The target is a short-chain dehydrogenase from Haladaptatus sp. R4, and the sequence shown may be one domain of it: MEHLTRYWAVELAPEVRVNAVAPGPTATGALERAGLSEEQLERMQEQQTVPLGRSAEPEEIAEWIVRLADSCSDWVTGQVFPIDGGYNLIE

The starting design is a 91-residue minibinder: GVSFRAIFNAADRRLSRKPPSGSIALVKVGGHILVIDLQRLLKRFRSSEEASERLRKLREEFSEAFESGELDPARIAERVAEAVREIRRRR

In silico complex, binder last:
Amino acid sequence: MEHLTRYWAVELAPEVRVNAVAPGPTATGALERAGLSEEQLERMQEQQTVPLGRSAEPEEIAEWIVRLADSCSDWVTGQVFPIDGGYNLIE
Amino acid sequence: GVSFRAIFNAADRRLSRKPPSGSIALVKVGGHILVIDLQRLLKRFRSSEEASERLRKLREEFSEAFESGELDPARIAERVAEAVREIRRRR
């Protein structure tokens, strides 16, 4: 994935910037998995699975997407941003 | 898990308020969301309506690939690169 983001960023510069967000667990996962299962939510989103101790709200991930679209990031291309509360650091 | 639809919807609601509308494309590739910033491309070309039409078509291709879940990153990069090269040659 990181190779593809870099390839596109270089290929399409300077007219187009390409970055990526790699999200971790989100609070709306329950809606996609028949959110009646309290036990499933607990297993997937408990403090031991996410270092920062919770799932993100979708809006928290979206904020980073918006900033990557904003002029404050005009000098940023080809980057992958894990926005995951540390999830991928813990197996 | 990750609710890509909820993240995408939250981001899209905020991005659709930024002028010019449709200048940011979001593409799901595996566990990632690509943020493709086309704003500079729009500014460099003489017709904002013409550029907006081409960006709308590209965004439709990205949305279709996103919903199918079977995205070929090289094919999407090629389509964007073709559009950029075509626009560059006409100038």

Structures and outcomes alike, whether gains, losses or no change, are computed here and not measured.

The first variant combines A25L, I33V and A77M in the binder, and it scores above the starting design, a plain gain. On strand 2, I33 pairs backbone to backbone with the target's V21 and rests on its I65; V33 keeps the pairing but gives up the I65 contact. On helix 4, position 77 touches the target's W8 before and after, and methionine may simply offer it more nonpolar surface than alanine. Position 25 has no steady target contact. The three mutations are not separated, so the credit is shared, and all three are carried forward.

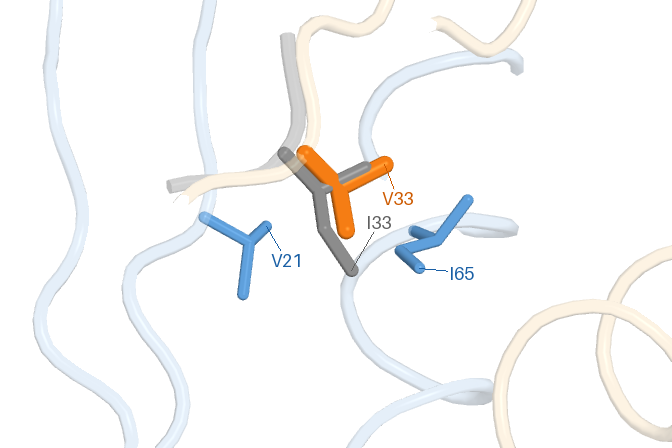
Close-up of I33V with target residues V21 and I65; the old side chain is gray, the new one orange and the target blue. Here and below, any dashes link polar atoms that lie close in one sampled model; the text follows the consensus of the predictions, so the two can differ.

F4L, L34E and L41F are then made together on that running best. The variant comes out far behind in the prediction, and its modelled pose is too uncertain for new contacts to be read. In the running best, F4 on helix 1 sits against the target's P23, L34 on strand 2 against W8, and L41 on helix 2 against E15 and V16. L34E probably hurts, since it sets a charged group where a nonpolar one faced tryptophan. All three mutations are dropped.

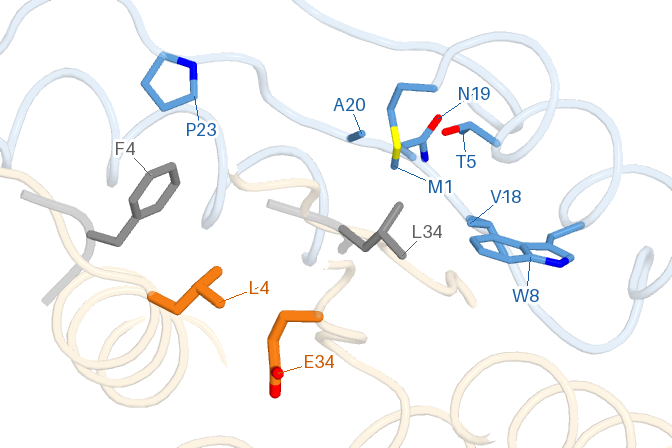
Close-up of L34E and F4L, laid onto the earlier design's pose, with target residues including P23, W8 and M1.

The next variant carries G1A, A6S and R91N, and is predicted to be tolerated, level with the running best. A1 forms a backbone hydrogen bond with the target's T26, which G1 only brushed. S6 still rests on P58, as A6 did. At the end of the chain, N91 loses the salt bridge that R91 made with E15; asparagine carries no charge, yet the prediction registers no net cost. With no gain, the running best stays as it was.

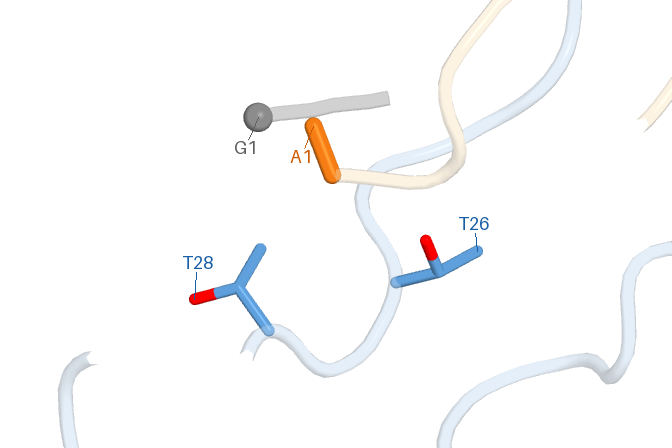
Close-up of G1A with target residues T26 and T28.

I7M, D37Y and M77L together are predicted to be strongly damaging, and the variant's pose cannot be trusted. Before the change, I7 on helix 1 fills a nonpolar patch of the target formed by P23, P58 and I61, while M77 covers W8. D37, on strand 2, pairs with R17 through the backbone and through a salt bridge, despite having the target's acidic D74 nearby. Tyrosine has no negative charge to offer R17, which is a likely part of the loss. None of the three is kept.

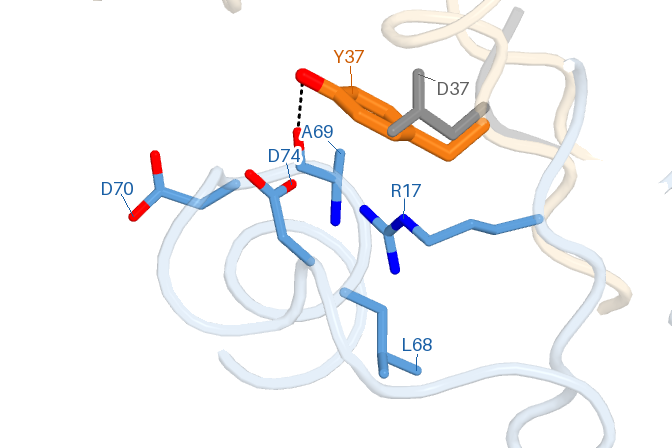
Close-up of D37Y with target residues including R17, D70 and D74.

With I7T, R40K and A81F, the modelled interface deteriorates severely, again without a dependable pose. I7 had been packed against P23, P58 and I61. R40 on helix 2 had hydrogen-bonded through its side chain to the backbone of P14 and D74 while lying over E15, and A81 on helix 4 had only grazed L12. Threonine is smaller and more polar than isoleucine, so it probably suits the nonpolar patch less well. The running best is unchanged.

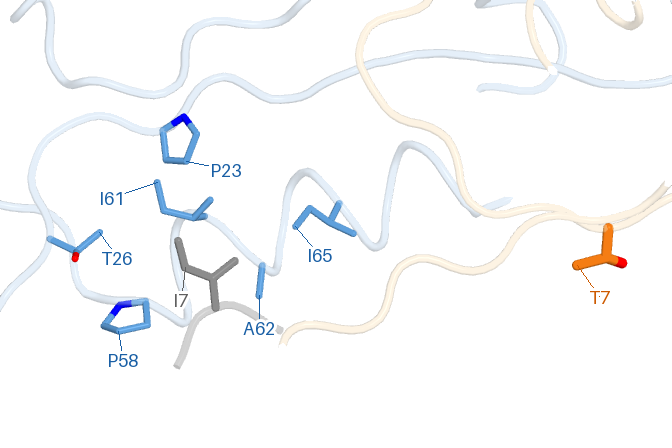
Close-up of I7T, laid onto the earlier design's pose, with target residues including P23, P58 and I61.

V33D, D37S and R91M are tried as a set, and the result scores far below the running best, with no reliable pose. V33 had paired with V21 through the backbone, D37 had bridged to R17, and R91 had bridged to E15. Serine is uncharged, so D37S, like D37Y, removes the charge facing R17; that is a plausible contributor, though V33D also places an acid on a largely nonpolar strand. All three are discarded.

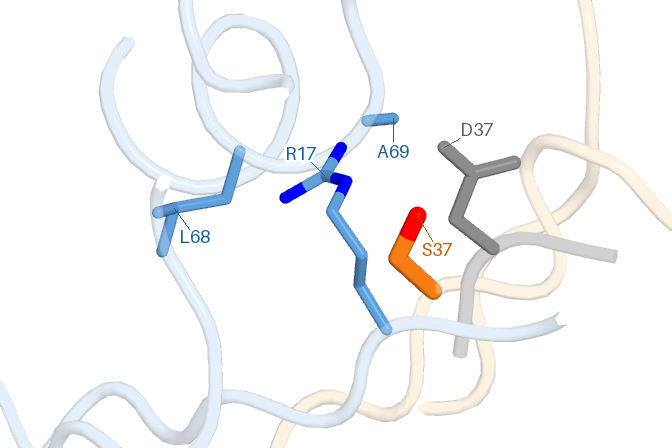
Close-up of D37S with target residues R17, L68 and A69.

V2I, I7V and H32F leave the prediction about where it was. I2 touches P23 only lightly where V2 had packed on it, and V7 keeps P58 and I61 but loses P23. F32 holds the M1 and A22 contacts of H32 and adds V80, perhaps because phenylalanine is nonpolar like these neighbors. Elsewhere, A10 and R13 lose their contacts with the target's E59. Gains and losses seem to offset one another, and the running best stands.

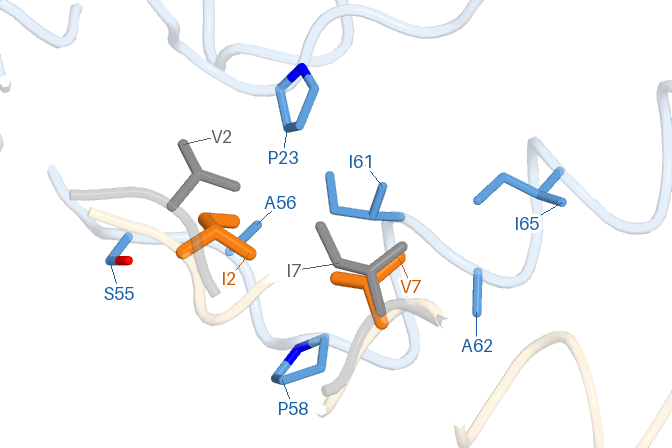
Close-up of I7V and V2I with target residues including P23, P58 and I61.

The variant with I36N, V80I and V84K falls far behind in the prediction. N36 still makes only light contact near V16 and R17, now reaching V18 as well. I80 moves from V16 to L12. V84 had covered L12 and E15, whereas K84 instead hydrogen-bonds to the backbone of E11, and R88 loses its own hydrogen bonds to the backbone of E11 and A13. A charged lysine is probably a poor stand-in for valine's nonpolar cover over L12. Nothing is carried forward.

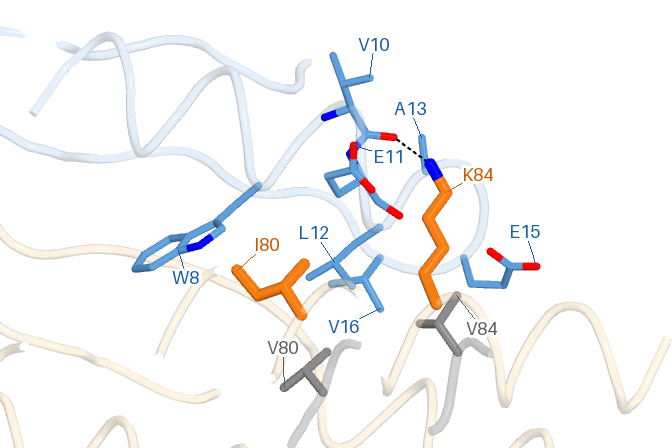
Close-up of V84K and V80I with target residues including E11, L12 and V16.

V33R, R44Y and R88K are together predicted to be highly damaging. R33 retains the backbone pairing with V21, and position 44 has no steady contact either way. K88 keeps its salt bridge with E15 but loses the side-chain hydrogen bonds R88 made to the backbone of E11 and A13; lysine has fewer hydrogen-bonding groups than arginine, which may explain that. F4 also leaves P23, and L41 loses its backbone pairing with E15. The earlier residues remain.

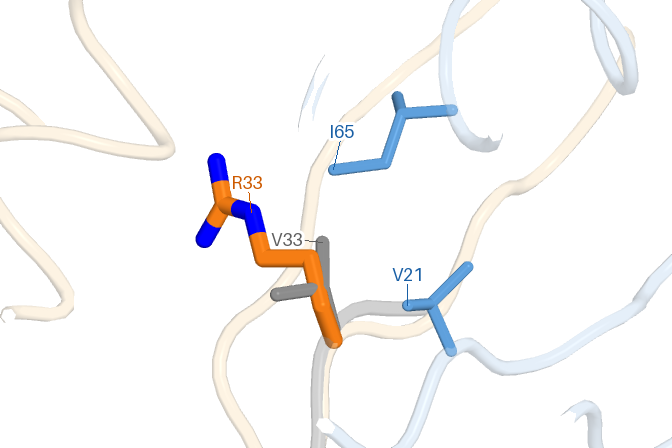
Close-up of V33R with target residues V21 and I65.

L41F, R88Q and R91E give a variant that scores far below the running best. F41 reproduces every listed contact of L41, with E15 and V16, so the contacts there do not account for the drop. Q88 merely brushes E15, and E91 has no steady contact. Glutamine is neutral and cannot replace arginine's salt bridge to E15, a likely part of the problem. V80 and V84 also come away from V16, L12 and E15. All three mutations are rejected.

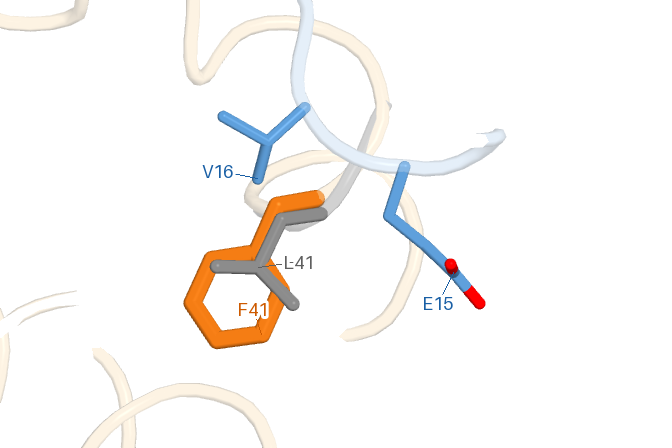
Close-up of L41F with target residues E15 and V16.

I7V returns here alongside H32Y and V84F, and this variant comes out plainly behind in the prediction. V7 again gives up P23, Y32 gains V80 while keeping M1 and A22, and F84 stays on L12 and E15. R44 newly packs on E15, but V80 leaves V16, R88 loses the E11 backbone, and R91 loses its bridge to E15. Phenylalanine is bulkier than valine and might crowd its helix 4 neighbors. The running best is retained.

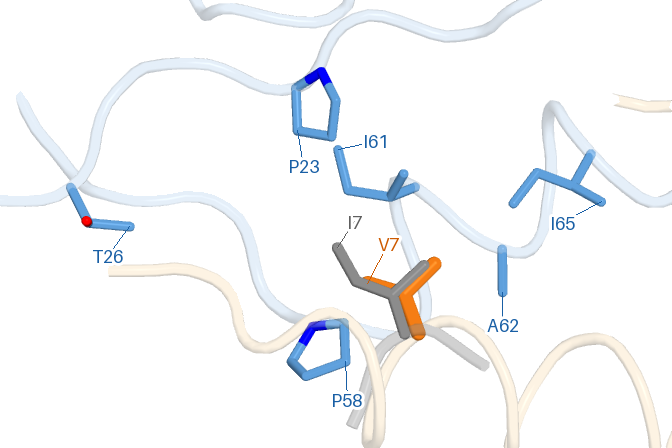
Close-up of I7V with target residues including P23, P58 and I61.

V2P, P20M and I36V are introduced together, and the modelled interface improves plainly. The contacts do not explain why: P2 gives up V2's packing on P23, M20 only skims A69, V36 stays as lightly placed as I36, and R91 loses its salt bridge with E15. No variant separates the three, so none can be credited alone. All are carried forward, and the result becomes the running best.

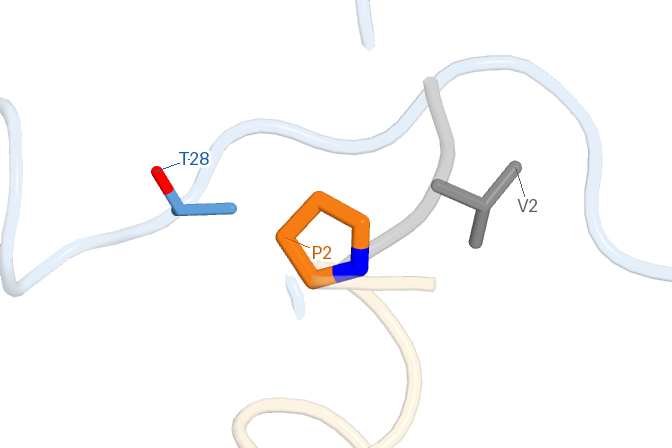
Close-up of V2P, with the old binder laid onto the new pose, and target residue T28.

On this new background, F4P, I7V and S23I are predicted to be severely damaging, and the pose is unreliable. F4 had rested on P23, and I7 on P23, T26, P58 and I61; S23 had no steady contact. Proline, like the leucine tried earlier at position 4, lacks phenylalanine's aromatic ring, which may matter beside P23. The running best keeps its original residues.

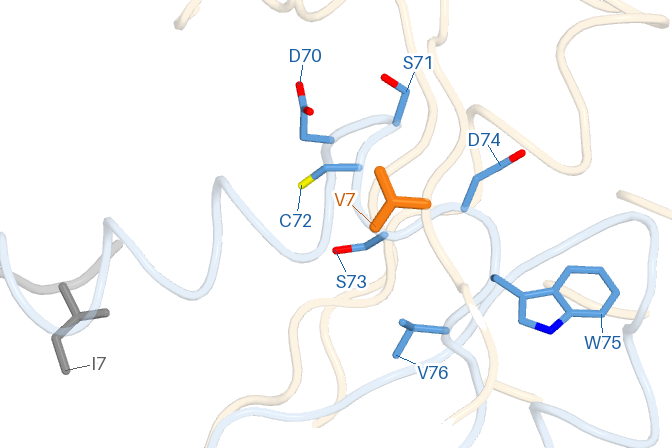
Close-up of I7V, laid onto the earlier design's pose, with target residues including D70, D74 and W75.

I7V and S23I appear again, this time with L34M, and the variant scores below the running best by a plain margin. V7 loses P23 and T26 but holds P58 and I61, and I23 touches nothing steadily. M34 abandons M1 and W8 for V18. Methionine is also nonpolar, so polarity cannot be the complaint; the lost cover over W8 may be. None of these mutations is kept.

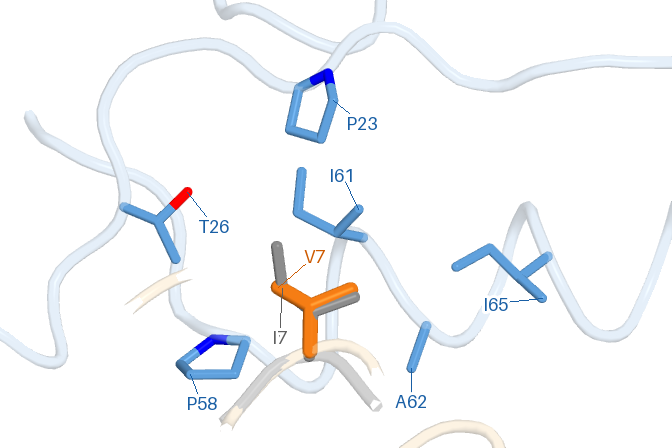
Close-up of I7V with target residues including P23, T26 and P58.

I7W, K18R and V35S make a variant that is far worse in the prediction. W7 touches only I65, losing all four of I7's partners. R18 preserves K18's contacts, a salt bridge with D70 and packing on V66. S35 holds the backbone pairing with N19 but loses I65, L68 and A69, as expected of a smaller, more polar side chain. A10 and R13 also lose E59. The running best does not change.

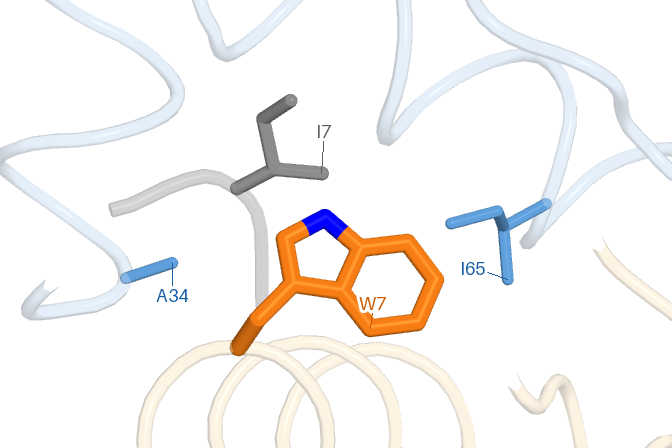
Close-up of I7W, with the old binder laid onto the new pose, and target residues A34 and I65.

V33W, L34T and M77L are predicted to be strongly damaging as a group. W33 keeps V21 and I65 and even adds P23, while L77 stays on W8. T34, however, leaves M1 and W8 for faint contact with V18, N19 and A20; threonine is smaller and more polar than leucine, a likely reason. V80 and V84 also lose contacts with V16 and E15. The three are set aside.

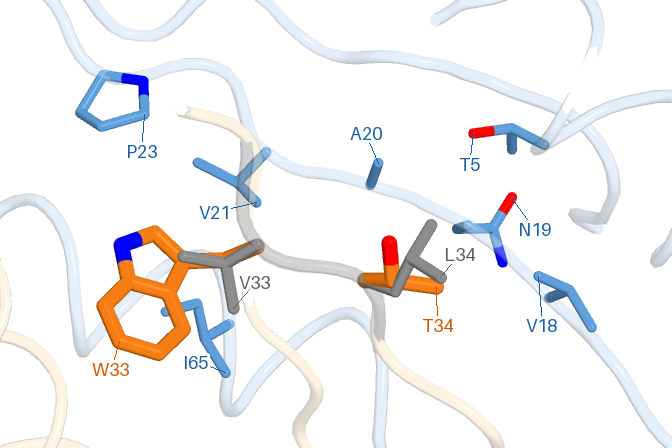
Close-up of V33W and L34T with target residues including V21, P23 and I65.

R14K, L41G and R85L yield a variant that comes out behind, a plain loss. K14 keeps the salt bridge with E63 and the V66 contact, and adds packing on E59 and A62, so its contacts do not explain the result. G41 retains the backbone pairing with E15 but, having no side chain, loses the packing on E15 and V16, which probably costs something. R85's slight contact with E11 disappears, and R40 loses the backbone of P14. These mutations are not adopted.

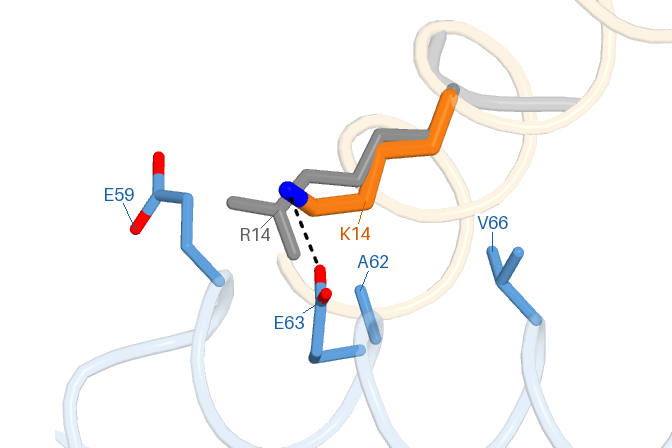
Close-up of R14K with target residues E59, A62, E63 and V66.

The overall best is therefore the starting design with A25L, I33V, A77M, V2P, P20M and I36V, predicted to be far better than the start: GPSFRAIFNAADRRLSRKPMSGSILLVKVGGHVLVVDLQRLLKRFRSSEEASERLRKLREEFSEAFESGELDPARIMERVAEAVREIRRRR

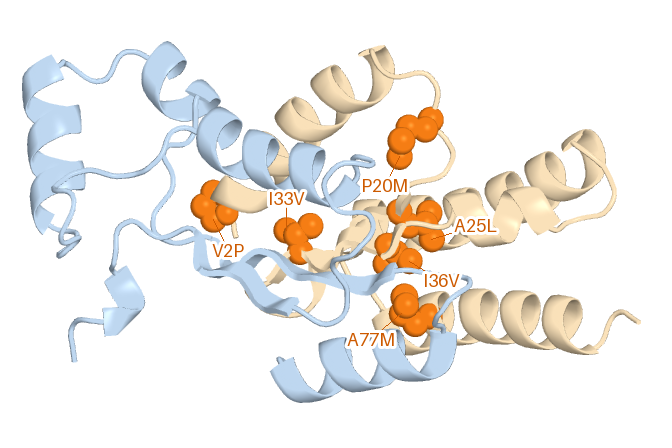
The whole final complex, with the target pale blue, the binder pale orange and the side chains that differ from the start shown as orange spheres.

Taken together, the predictions favor a binder that meets this target with nonpolar side chains in the middle and well-placed charges around them. On helix 1, F4 and I7 cover P23, P58 and I61. Isoleucine is the safest choice at 7: valine was tolerated once but otherwise sat in losing combinations, as did methionine, threonine and tryptophan. On strand 2, V33 and V35 pair with V21 and N19 while facing I65, and L34 covers M1 and W8. Aspartate, arginine and tryptophan at 33, and glutamate, threonine and methionine at 34, all came with losses. On helix 4, M77 faces W8, and V84 suits L12 better than lysine or phenylalanine appeared to.

Charge should answer charge: D37 for R17, K18 for D70, R14 for E63, and R88 for E15. Arginine looks preferable at 88, where lysine and glutamine both lost hydrogen bonds to the target's backbone. The bridge from R91 to E15 seems dispensable, since it vanished in a neutral variant and in an improved one. At 41, leucine is favored over phenylalanine and glycine. The things to avoid are polar or charged groups against the nonpolar patches, and the loss of charges that face an opposite one. Because mutations were always tested in threes, each of these lessons is a tendency and not an isolated effect.